# Designing a minibinder against a MaoC family dehydratase domain

The target is a MaoC family dehydratase N-terminal domain-containing protein from Bacillaceae.

Target sequence: MGKLKVGQKTDLFKMKVTDSEAMKFAEVIQDMPLAKKGGQSVVPATYPIVYWQKVELPWLKDIGPLVHGEQSFCYKEPVLTDHTYYAEIRLVDIREKTGKSGKIVWLIHEMYGYQDALKKRLVFTGITTVMFRPELEGES

Starting binder sequence: MKVKVEVEVNRKGEDLENAKAKFYGFDPKKSFKYFFALFSLAYAAKKKKRKLKITEELVEEAEKLFE

Predicted structure:
Amino acid sequence: MGKLKVGQKTDLFKMKVTDSEAMKFAEVIQDMPLAKKGGQSVVPATYPIVYWQKVELPWLKDIGPLVHGEQSFCYKEPVLTDHTYYAEIRLVDIREKTGKSGKIVWLIHEMYGYQDALKKRLVFTGITTVMFRPELEGES
Amino acid sequence: MKVKVEVEVNRKGEDLENAKAKFYGFDPKKSFKYFFALFSLAYAAKKKKRKLKITEELVEEAEKLFE
Repeated sequence: MGKLKVGQKTDLFKMKVTDSEAMKFAEVIQDMPLAKKGGQSVVPATYPIVYWQKVELPWLKDIGPLVHGEQSFCYKEPVLTDHTYYAEIRLVDIREKTGKSGKIVWLIHEMYGYQDALKKRLVFTGITTVMFRPELEGES
Repeated sequence: MKVKVEVEVNRKGEDLENAKAKFYGFDPKKSFKYFFALFSLAYAAKKKKRKLKITEELVEEAEKLFE
């Protein structure tokens, strides 16, 4: 808990998905054919979760086993293949509750996807909630 | 499978899709890649209105997208 602070965030990172990458992703998750807008392919709605594996979140590095809770993606505009977008992931809330098996901590993260590096036009948001039990972490 | 997922797909206008998922159950041997793959497979099946049996094997194959 002392290592976690609401407002911790990644640096802004580039997100560019080629048509080939989007098609490969869609084929594997059985989401073909890709939707189209203006003659360009629309990136599958769940694709941005890929960046959770590509970007470091240092505030999570030393936390014990994390359990995935909730996941969402909400779009204001479609993400198009071969366009460059910019994104960041931010720890936006920390909640704790004592349950049957002790204390549980929820870490609510939000990914923001922008049309440009100046963050002037929001394209999508994504919420990722993870949980852990701090007593297990401290008992080693 | 010890983990179950519920998925919601909502369209806003012609070209916008929102996706939500809740995971139920717990399997300490599964990484986030497993959950990302499960989410994506379940979302696609719901969006396309297909009956897809999501097996451990299918999720493990899709997990490779996140390596």

All structures and outcomes here are computed predictions of interface quality, and none has been tested by experiment.

## Trial 1: D15A and F35Y

In the starting design, our first reference, binder loop residue Asp15 forms a salt bridge with target Lys37, while Phe35 in the first helix rests against target His68. The variant is superior by the score and becomes the reference. Tyr35 keeps the His68 contact, and Ala15 makes no lasting contact. The salt bridge appears dispensable, although the contacts do not explain the gain.

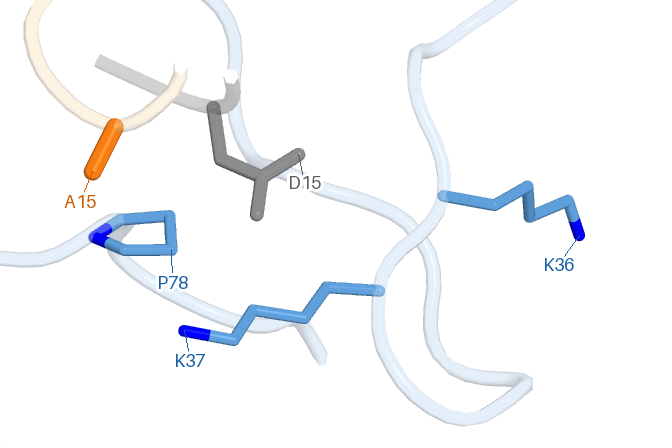
D15A is shown with target Lys36, Lys37 and Pro78, with the old side chain gray, the new one orange and target residues blue. Throughout, dashed lines are the polar contacts of just the one model drawn; a bond that most other predictions lack is treated as absent in the text.

## Trial 2: S40A and K48N

In the binder's first helix, Ser40 touches target Ile29 and hydrogen-bonds to Thr46. Binder Lys48 lies against target Asp31 and bonds to the Met32 backbone. The replacements are expected to enhance affinity, and both are carried forward. Ala40 meets target Phe25 and Ile29, while Asn48 hydrogen-bonds to Asp31. A methyl group may suit that hydrophobic patch better than a hydroxyl, but either replacement could be responsible.

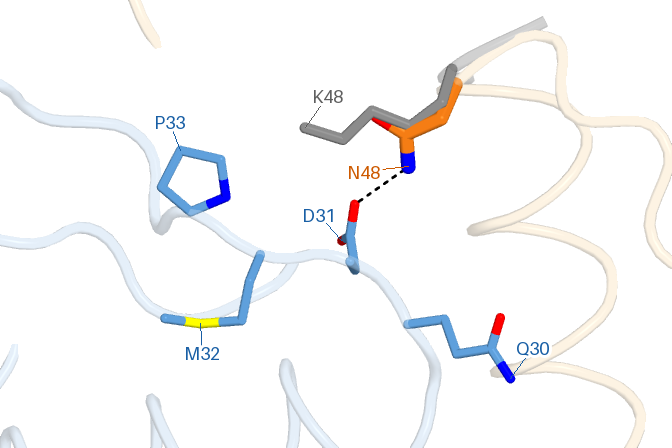
K48N is shown with target Gln30, Asp31, Met32 and Pro33.

## Trial 3: F32L and A40S

Binder Phe32, early in the first helix, contacts target Leu66 and Val130; Ala40 contacts target Phe25 and Ile29. The modelled interaction gets weaker, so the reference stands. Leu32 keeps the old partners and adds target Val67 and His68. Ser40 regains its bond to target Thr46 but loses Phe25, making it the likelier culprit.

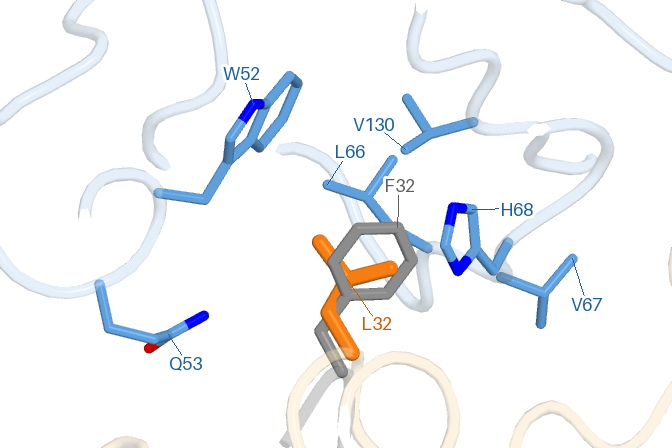
F32L is shown with target Trp52, Gln53, Leu66, Val67, His68 and Val130.

## Trial 4: K33S and A44G

Along the same binder helix, Lys33 leans on target Gln53, and Ala44 on target Ile29 and Asp31. This variant is less likely to bind, by the model, and is dropped. Ser33 hydrogen-bonds to Gln53, while Gly44 only grazes the target. Both replacements remove contact surface, and glycine tends to destabilize helices; either effect could matter.

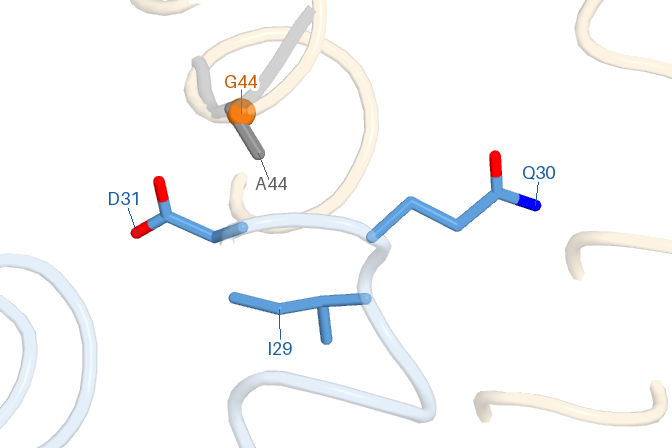
A44G is shown with target Ile29, Gln30 and Asp31.

## Trial 5: E17I and A62P

Binder loop residue Glu17 skims target Ala45, Phe73 and Tyr75, and Ala62 in the second helix skims target Val28. The pair is predicted to be severely damaging and is discarded. Ile17 remains peripheral, Pro62 makes no lasting contact, and binder Asn18 loses its bond to the target Tyr75 backbone. Proline may distort the helix, though a disturbed loop could also contribute.

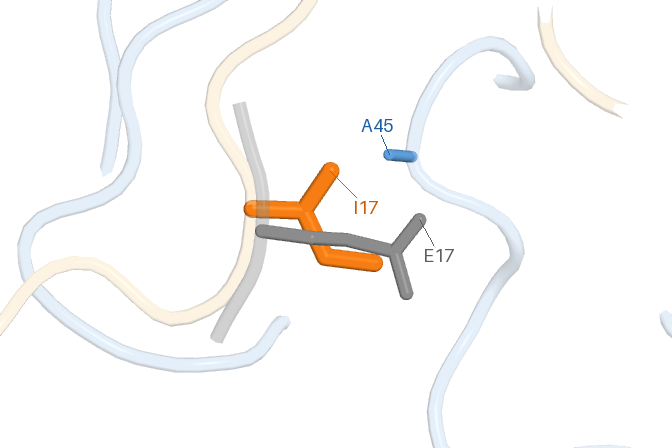
E17I is shown with target Ala45.

## Trial 6: A19V and A44G

Binder Ala19, just before the second strand, shares a backbone hydrogen bond with target Phe73. Binder Ala44 touches target Ile29 and Asp31. The replacements are predicted to be tolerated, with no real change, and the reference stays. Val19 keeps the bond and adds contacts with target Ala45, Thr46 and Phe73, while Gly44 again makes only glancing contact. A gain may offset a loss, or both may be nearly neutral.

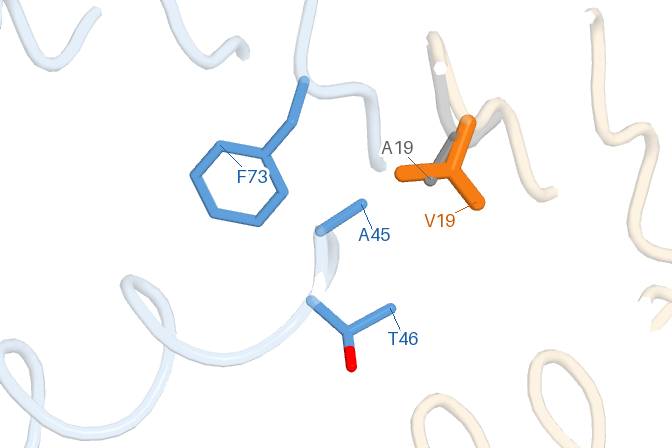
A19V is shown with target Ala45, Thr46 and Phe73.

## Trial 7: K22D and K47R

Lys22, in the binder's second strand, lies along target Glu70. Binder Lys47 rests on target Asp31 and forms a salt bridge with it. The pair is expected to reduce affinity sharply and is not kept. Arg47 preserves the salt bridge but not the close packing, and Asp22 disengages. Placing a negative charge beside Glu70 is plausibly the larger problem.

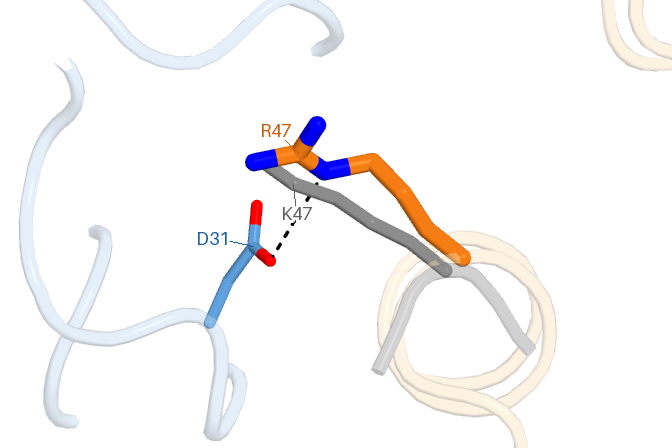
K47R is shown with target Asp31.

## Trial 8: K47L and N48D

Binder Lys47 and Asn48 both engage target Asp31, through a salt bridge and a hydrogen bond respectively. The modelled interaction becomes much weaker, leaving the reference in place. Leu47 hardly reaches Asp31, and Asp48 has no stable partner. The target carboxylate probably suffers from losing its donors and gaining a like-charged neighbor.

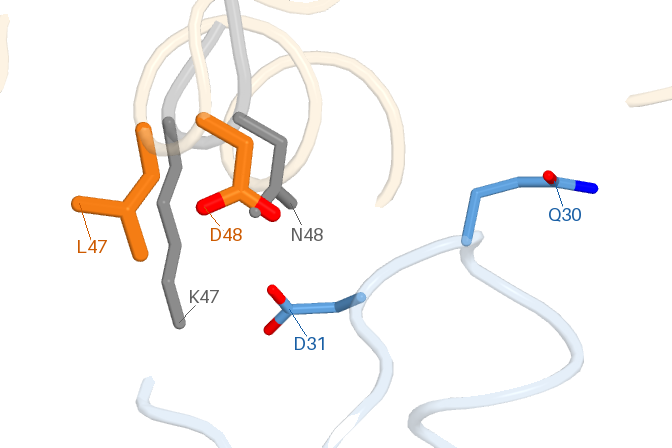
N48D and K47L are shown with target Gln30 and Asp31.

## Trial 9: E17H and A19P

In the binder loop, Glu17 brushes target Ala45, Phe73 and Tyr75, while Ala19 makes its backbone bond with Phe73. By the model, the variant is more likely to bind, and it becomes the reference. His17 stays peripheral. Pro19 retains the bond, which its carbonyl can still accept, and nestles against target Ala45, Thr46 and Phe73. Its ring may fill space and stiffen the loop, although His17 may also help.

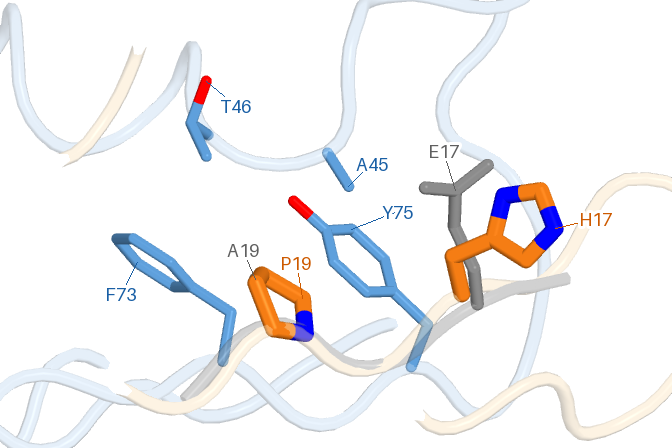
A19P and E17H are shown with target Ala45, Thr46, Phe73 and Tyr75.

## Trial 10: N18M and R50T

Binder Asn18 touches target Cys74 and hydrogen-bonds to the Tyr75 backbone. Arg50, in the loop after the binder's first helix, bonds to the target Gln30 backbone. The variant is far inferior by the score and is set aside. Met18 keeps only the Cys74 contact, and Thr50 loses touch with the target. Methionine lacks asparagine's amide and threonine lacks arginine's reach, so the lost bonds are a likely cause.

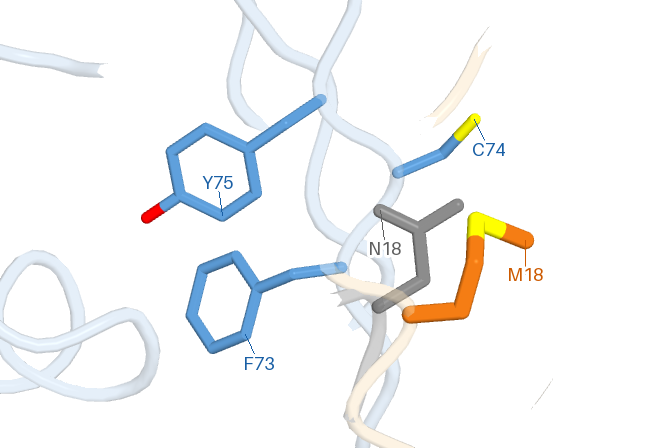
N18M is shown with target Phe73, Cys74 and Tyr75.

## Trial 11: F32W and A40Q

In the reference, binder Phe32 meets target Leu66, Val67, His68 and Val130, and Ala40 meets target Phe25 and Ile29. A large drop in affinity is predicted, so neither replacement is kept. Trp32 trades its hydrophobic patch for target Gln53. Gln40 retains the old partners and adds hydrogen bonds to target Thr46. Those bonds do not rescue the design, perhaps because the larger side chains crowd the helix face.

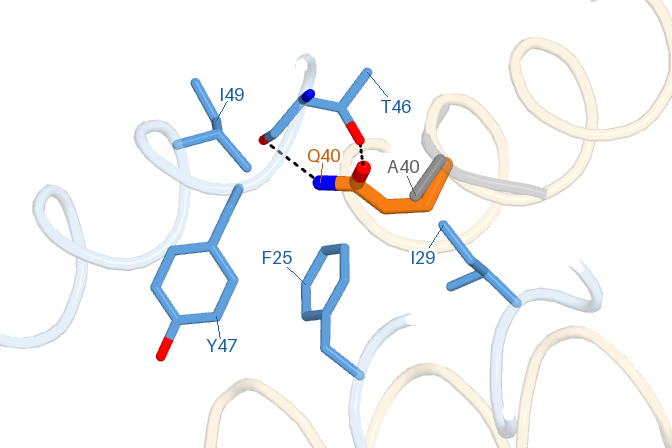
A40Q is shown with target Phe25, Ile29, Thr46, Tyr47 and Ile49.

## Trial 12: F39M and L41H

Midway along the binder's first helix, Phe39 contacts target Thr46, Gln71 and Phe73, while Leu41 contacts target Ile29. The model finds this variant much less likely to bind, and the reference holds. Met39 loses Phe73; His41 still touches Ile29. The missing aromatic contact could be costly, as could a more polar group against isoleucine.

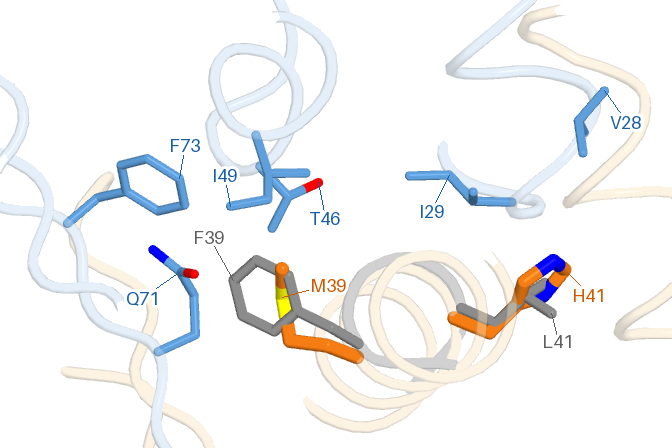
F39M and L41H are shown with target Val28, Ile29, Thr46, Ile49, Gln71 and Phe73.

## Trial 13: L16I and F32L

Binder loop residue Leu16 touches target Glu77 and Pro78, and Phe32 covers target Leu66, Val67, His68 and Val130. The pair is predicted to be advantageous and gives the new reference. Leu32 keeps the same partners. Ile16 makes no lasting contact, but binder His17 settles against target Ala45 and Tyr75, and binder Lys22 forms a salt bridge with target Glu70. The gain may therefore be indirect. It also strengthens the suspicion that A40S caused the loss in trial 3.

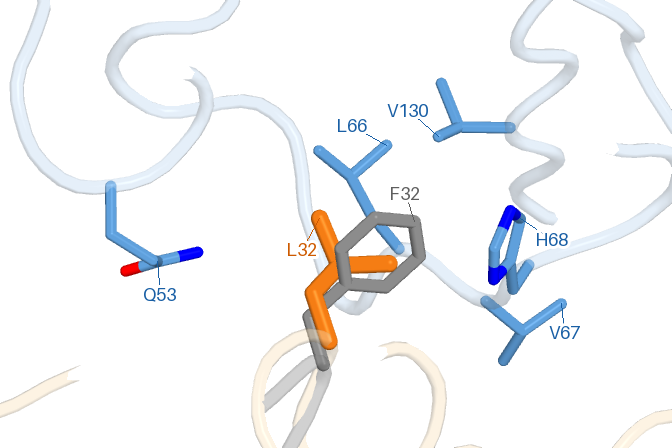
F32L is shown with target Gln53, Leu66, Val67, His68 and Val130.

## Trial 14: D27L and L32M

Asp27, in the loop before the binder's first helix, lightly touches target Val67. Binder Leu32 sits against target Leu66, Val67, His68 and Val130. The modelled interaction weakens greatly, and the variant is dropped. Met32 keeps those contacts, while Leu27 makes none that last. Nearby, binder Phe26 loses target Phe132 and Arg133, and binder Pro28 loses target Pro65. Asp27 may thus help shape this loop, though a cost from methionine cannot be excluded.

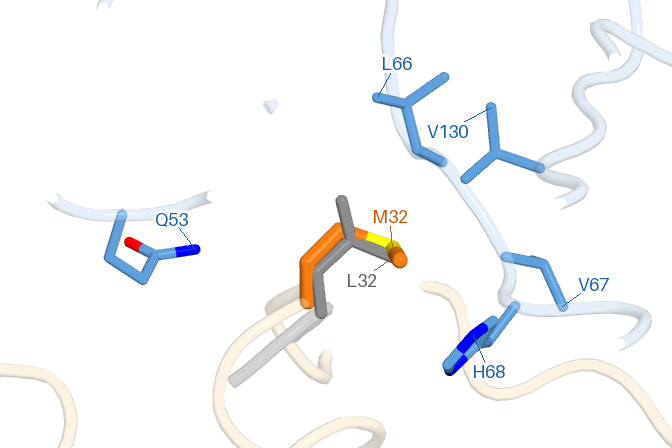
L32M is shown with target Gln53, Leu66, Val67, His68 and Val130.

## Trial 15: V5I and P19V

Val5, in the binder's first strand, has no regular target partner. Binder Pro19 touches target Ala45, Thr46 and Phe73. The variant is about level by the score, so the reference remains. Ile5 stays out of the interface, and Val19 keeps both the contact and the backbone bond with Phe73. Valine seems an adequate substitute for proline here.

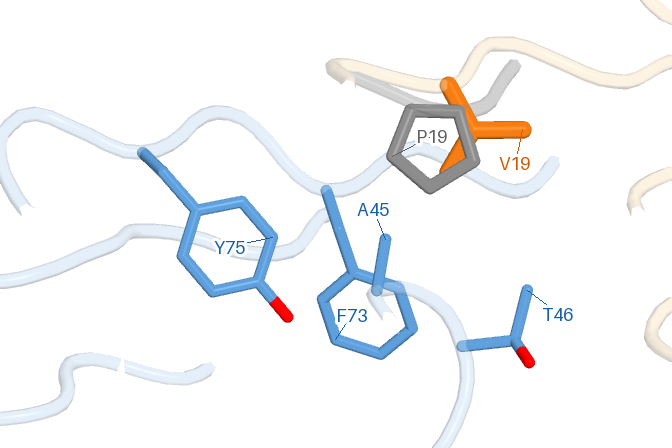
P19V is shown with target Ala45, Thr46, Phe73 and Tyr75.

## Trial 16: A40S and E63Q

Binder Ala40 faces target Phe25 and Ile29, whereas Glu63 in the second helix makes no lasting contact. The replacements are expected to reduce affinity and are not retained. Gln63 stays out of the interface, and Ser40 again exchanges Phe25 for a bond to target Thr46. Serine is on the losing side in trials 2, 3 and 16, which suggests a preference for alanine, though it is never tested alone.

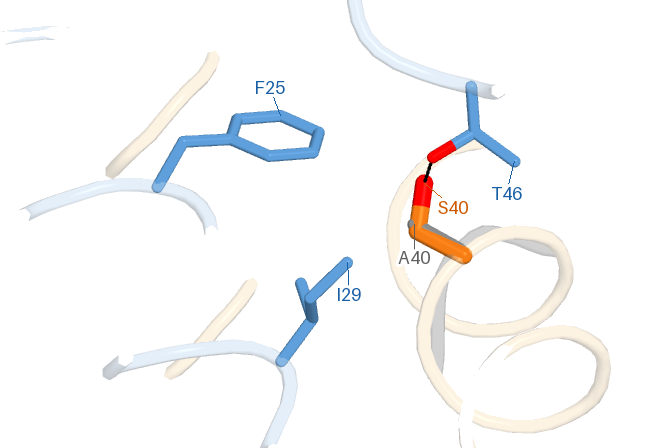
A40S is shown with target Phe25, Ile29 and Thr46.

## Trial 17: Y35L and F39L

Binder Tyr35 rests on target Val67 and His68, and Phe39 spans target Thr46, Ile49, Gln71 and Phe73. Predicted binding is far weaker, and the reference is unchanged. Leu35 keeps its partners, but Leu39 retains only Gln71. Together with trial 12, this suggests that position 39 needs a broad aromatic ring to reach Phe73.

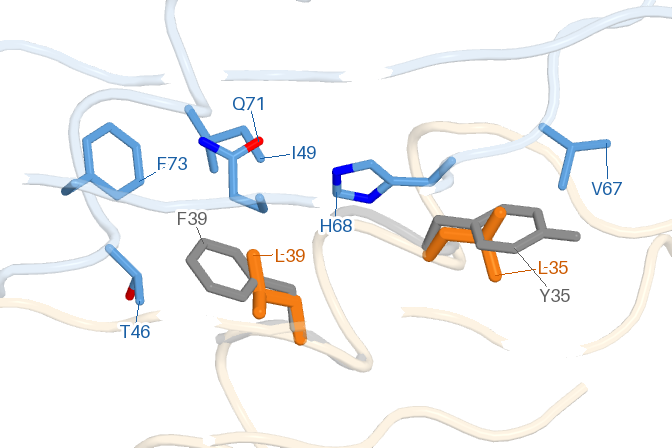
F39L and Y35L are shown with target Thr46, Ile49, Val67, His68, Gln71 and Phe73.

## Trial 18: N18L and P19S

Binder Asn18 touches target Cys74 and bonds to the Tyr75 backbone, while Pro19 fits against target Ala45, Thr46 and Phe73. The model predicts heavy damage, and both replacements are discarded. Leu18 keeps only Cys74, and Ser19 only the backbone bond with Phe73. As in trial 10, a nonpolar residue 18 cannot bond to Tyr75, and lost packing at position 19 may add to the cost.

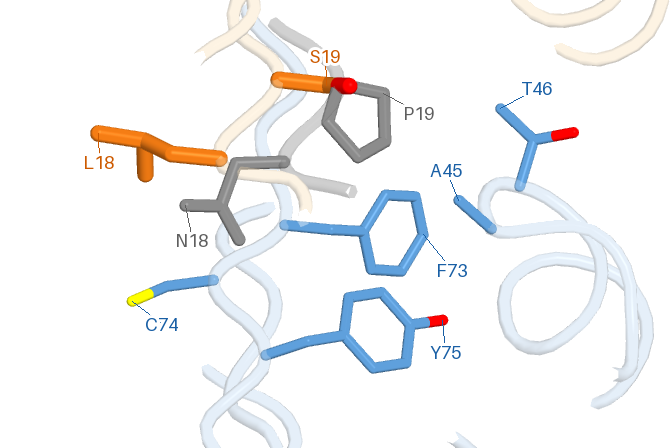
P19S and N18L are shown with target Ala45, Thr46, Phe73, Cys74 and Tyr75.

## Trial 19: F23I and P28E

Phe23, in the binder's second strand, contacts target His68 and Gly69 and shares a backbone bond with Gly69. Binder loop residue Pro28 touches target Pro65. Expected affinity is essentially unchanged, and the reference is kept. Ile23 preserves the strand's interactions, and Glu28 keeps Pro65 while adding a salt bridge to target Arg133. That bridge brings no net benefit, possibly because contacts lost at binder His17 and Lys22 offset it.

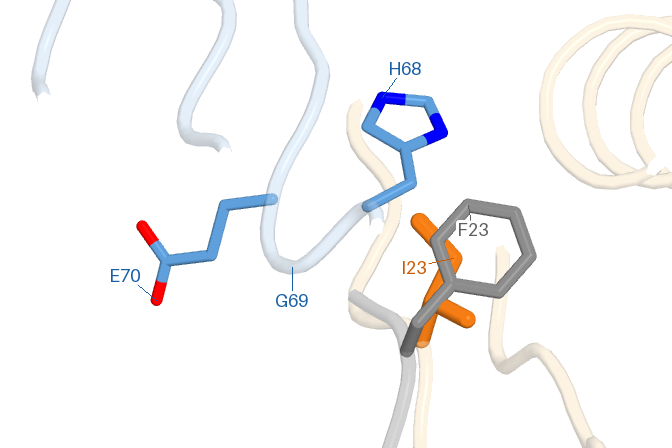
F23I is shown with target His68, Gly69 and Glu70.

## The final design

The best design overall comes from trial 13 and carries D15A, L16I, E17H, A19P, F32L, F35Y, S40A and K48N. It is far superior to the start by the score, and its interface is predicted with confidence.

Final binder sequence: MKVKVEVEVNRKGEAIHNPKAKFYGFDPKKSLKYYFALFALAYAAKKNKRKLKITEELVEEAEKLFE

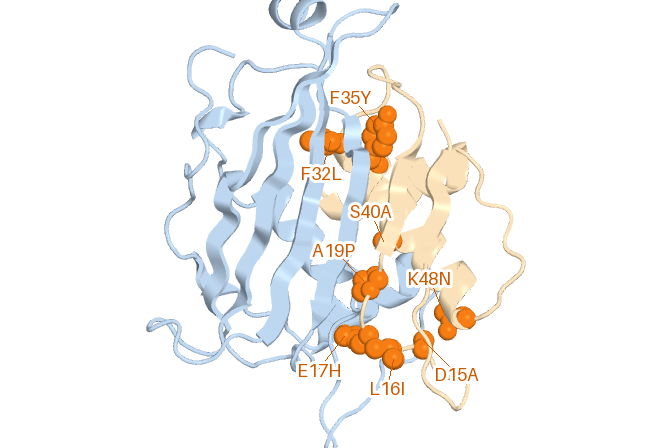
The whole final complex is shown with the target pale blue, the binder pale orange and side chains that differ from the start as orange spheres.

## What this target wants from a binder

Every trial combines replacements, so preferences at single positions remain inferences. The predictions favor a binder strand whose residues 19, 21 and 23 make backbone bonds with target Phe73, Gln71 and Gly69. Around this pairing, they favor asparagine at binder position 18 for the target Tyr75 backbone, proline or valine at 19, and lysine at 22 beside target Glu70.

On the binder's first helix, the model favors leucine or phenylalanine at 32 against target Leu66 and Val130, and aromatic rings at 35 and 39, the latter reaching target Phe73. Small, nonpolar alanine at 40 appears to suit target Phe25 and Ile29. Binder Phe26, Phe36, Leu65 and Phe66 supply further hydrophobic contact but are never varied. At the polar edge, the favored arrangement is binder Lys47 and Asn48 at target Asp31, with binder Arg50 reaching the target Gln30 backbone.

The predictions argue against acidic residues facing target Glu70 or Asp31, and against proline within the binder's second helix. They also disfavor binder variants with tryptophan at 32, serine or glutamine at 40, a nonaromatic residue at 39, or leucine in place of Asp27. An added hydrogen bond or salt bridge does not by itself ensure better predicted binding, especially when nearby packing is lost.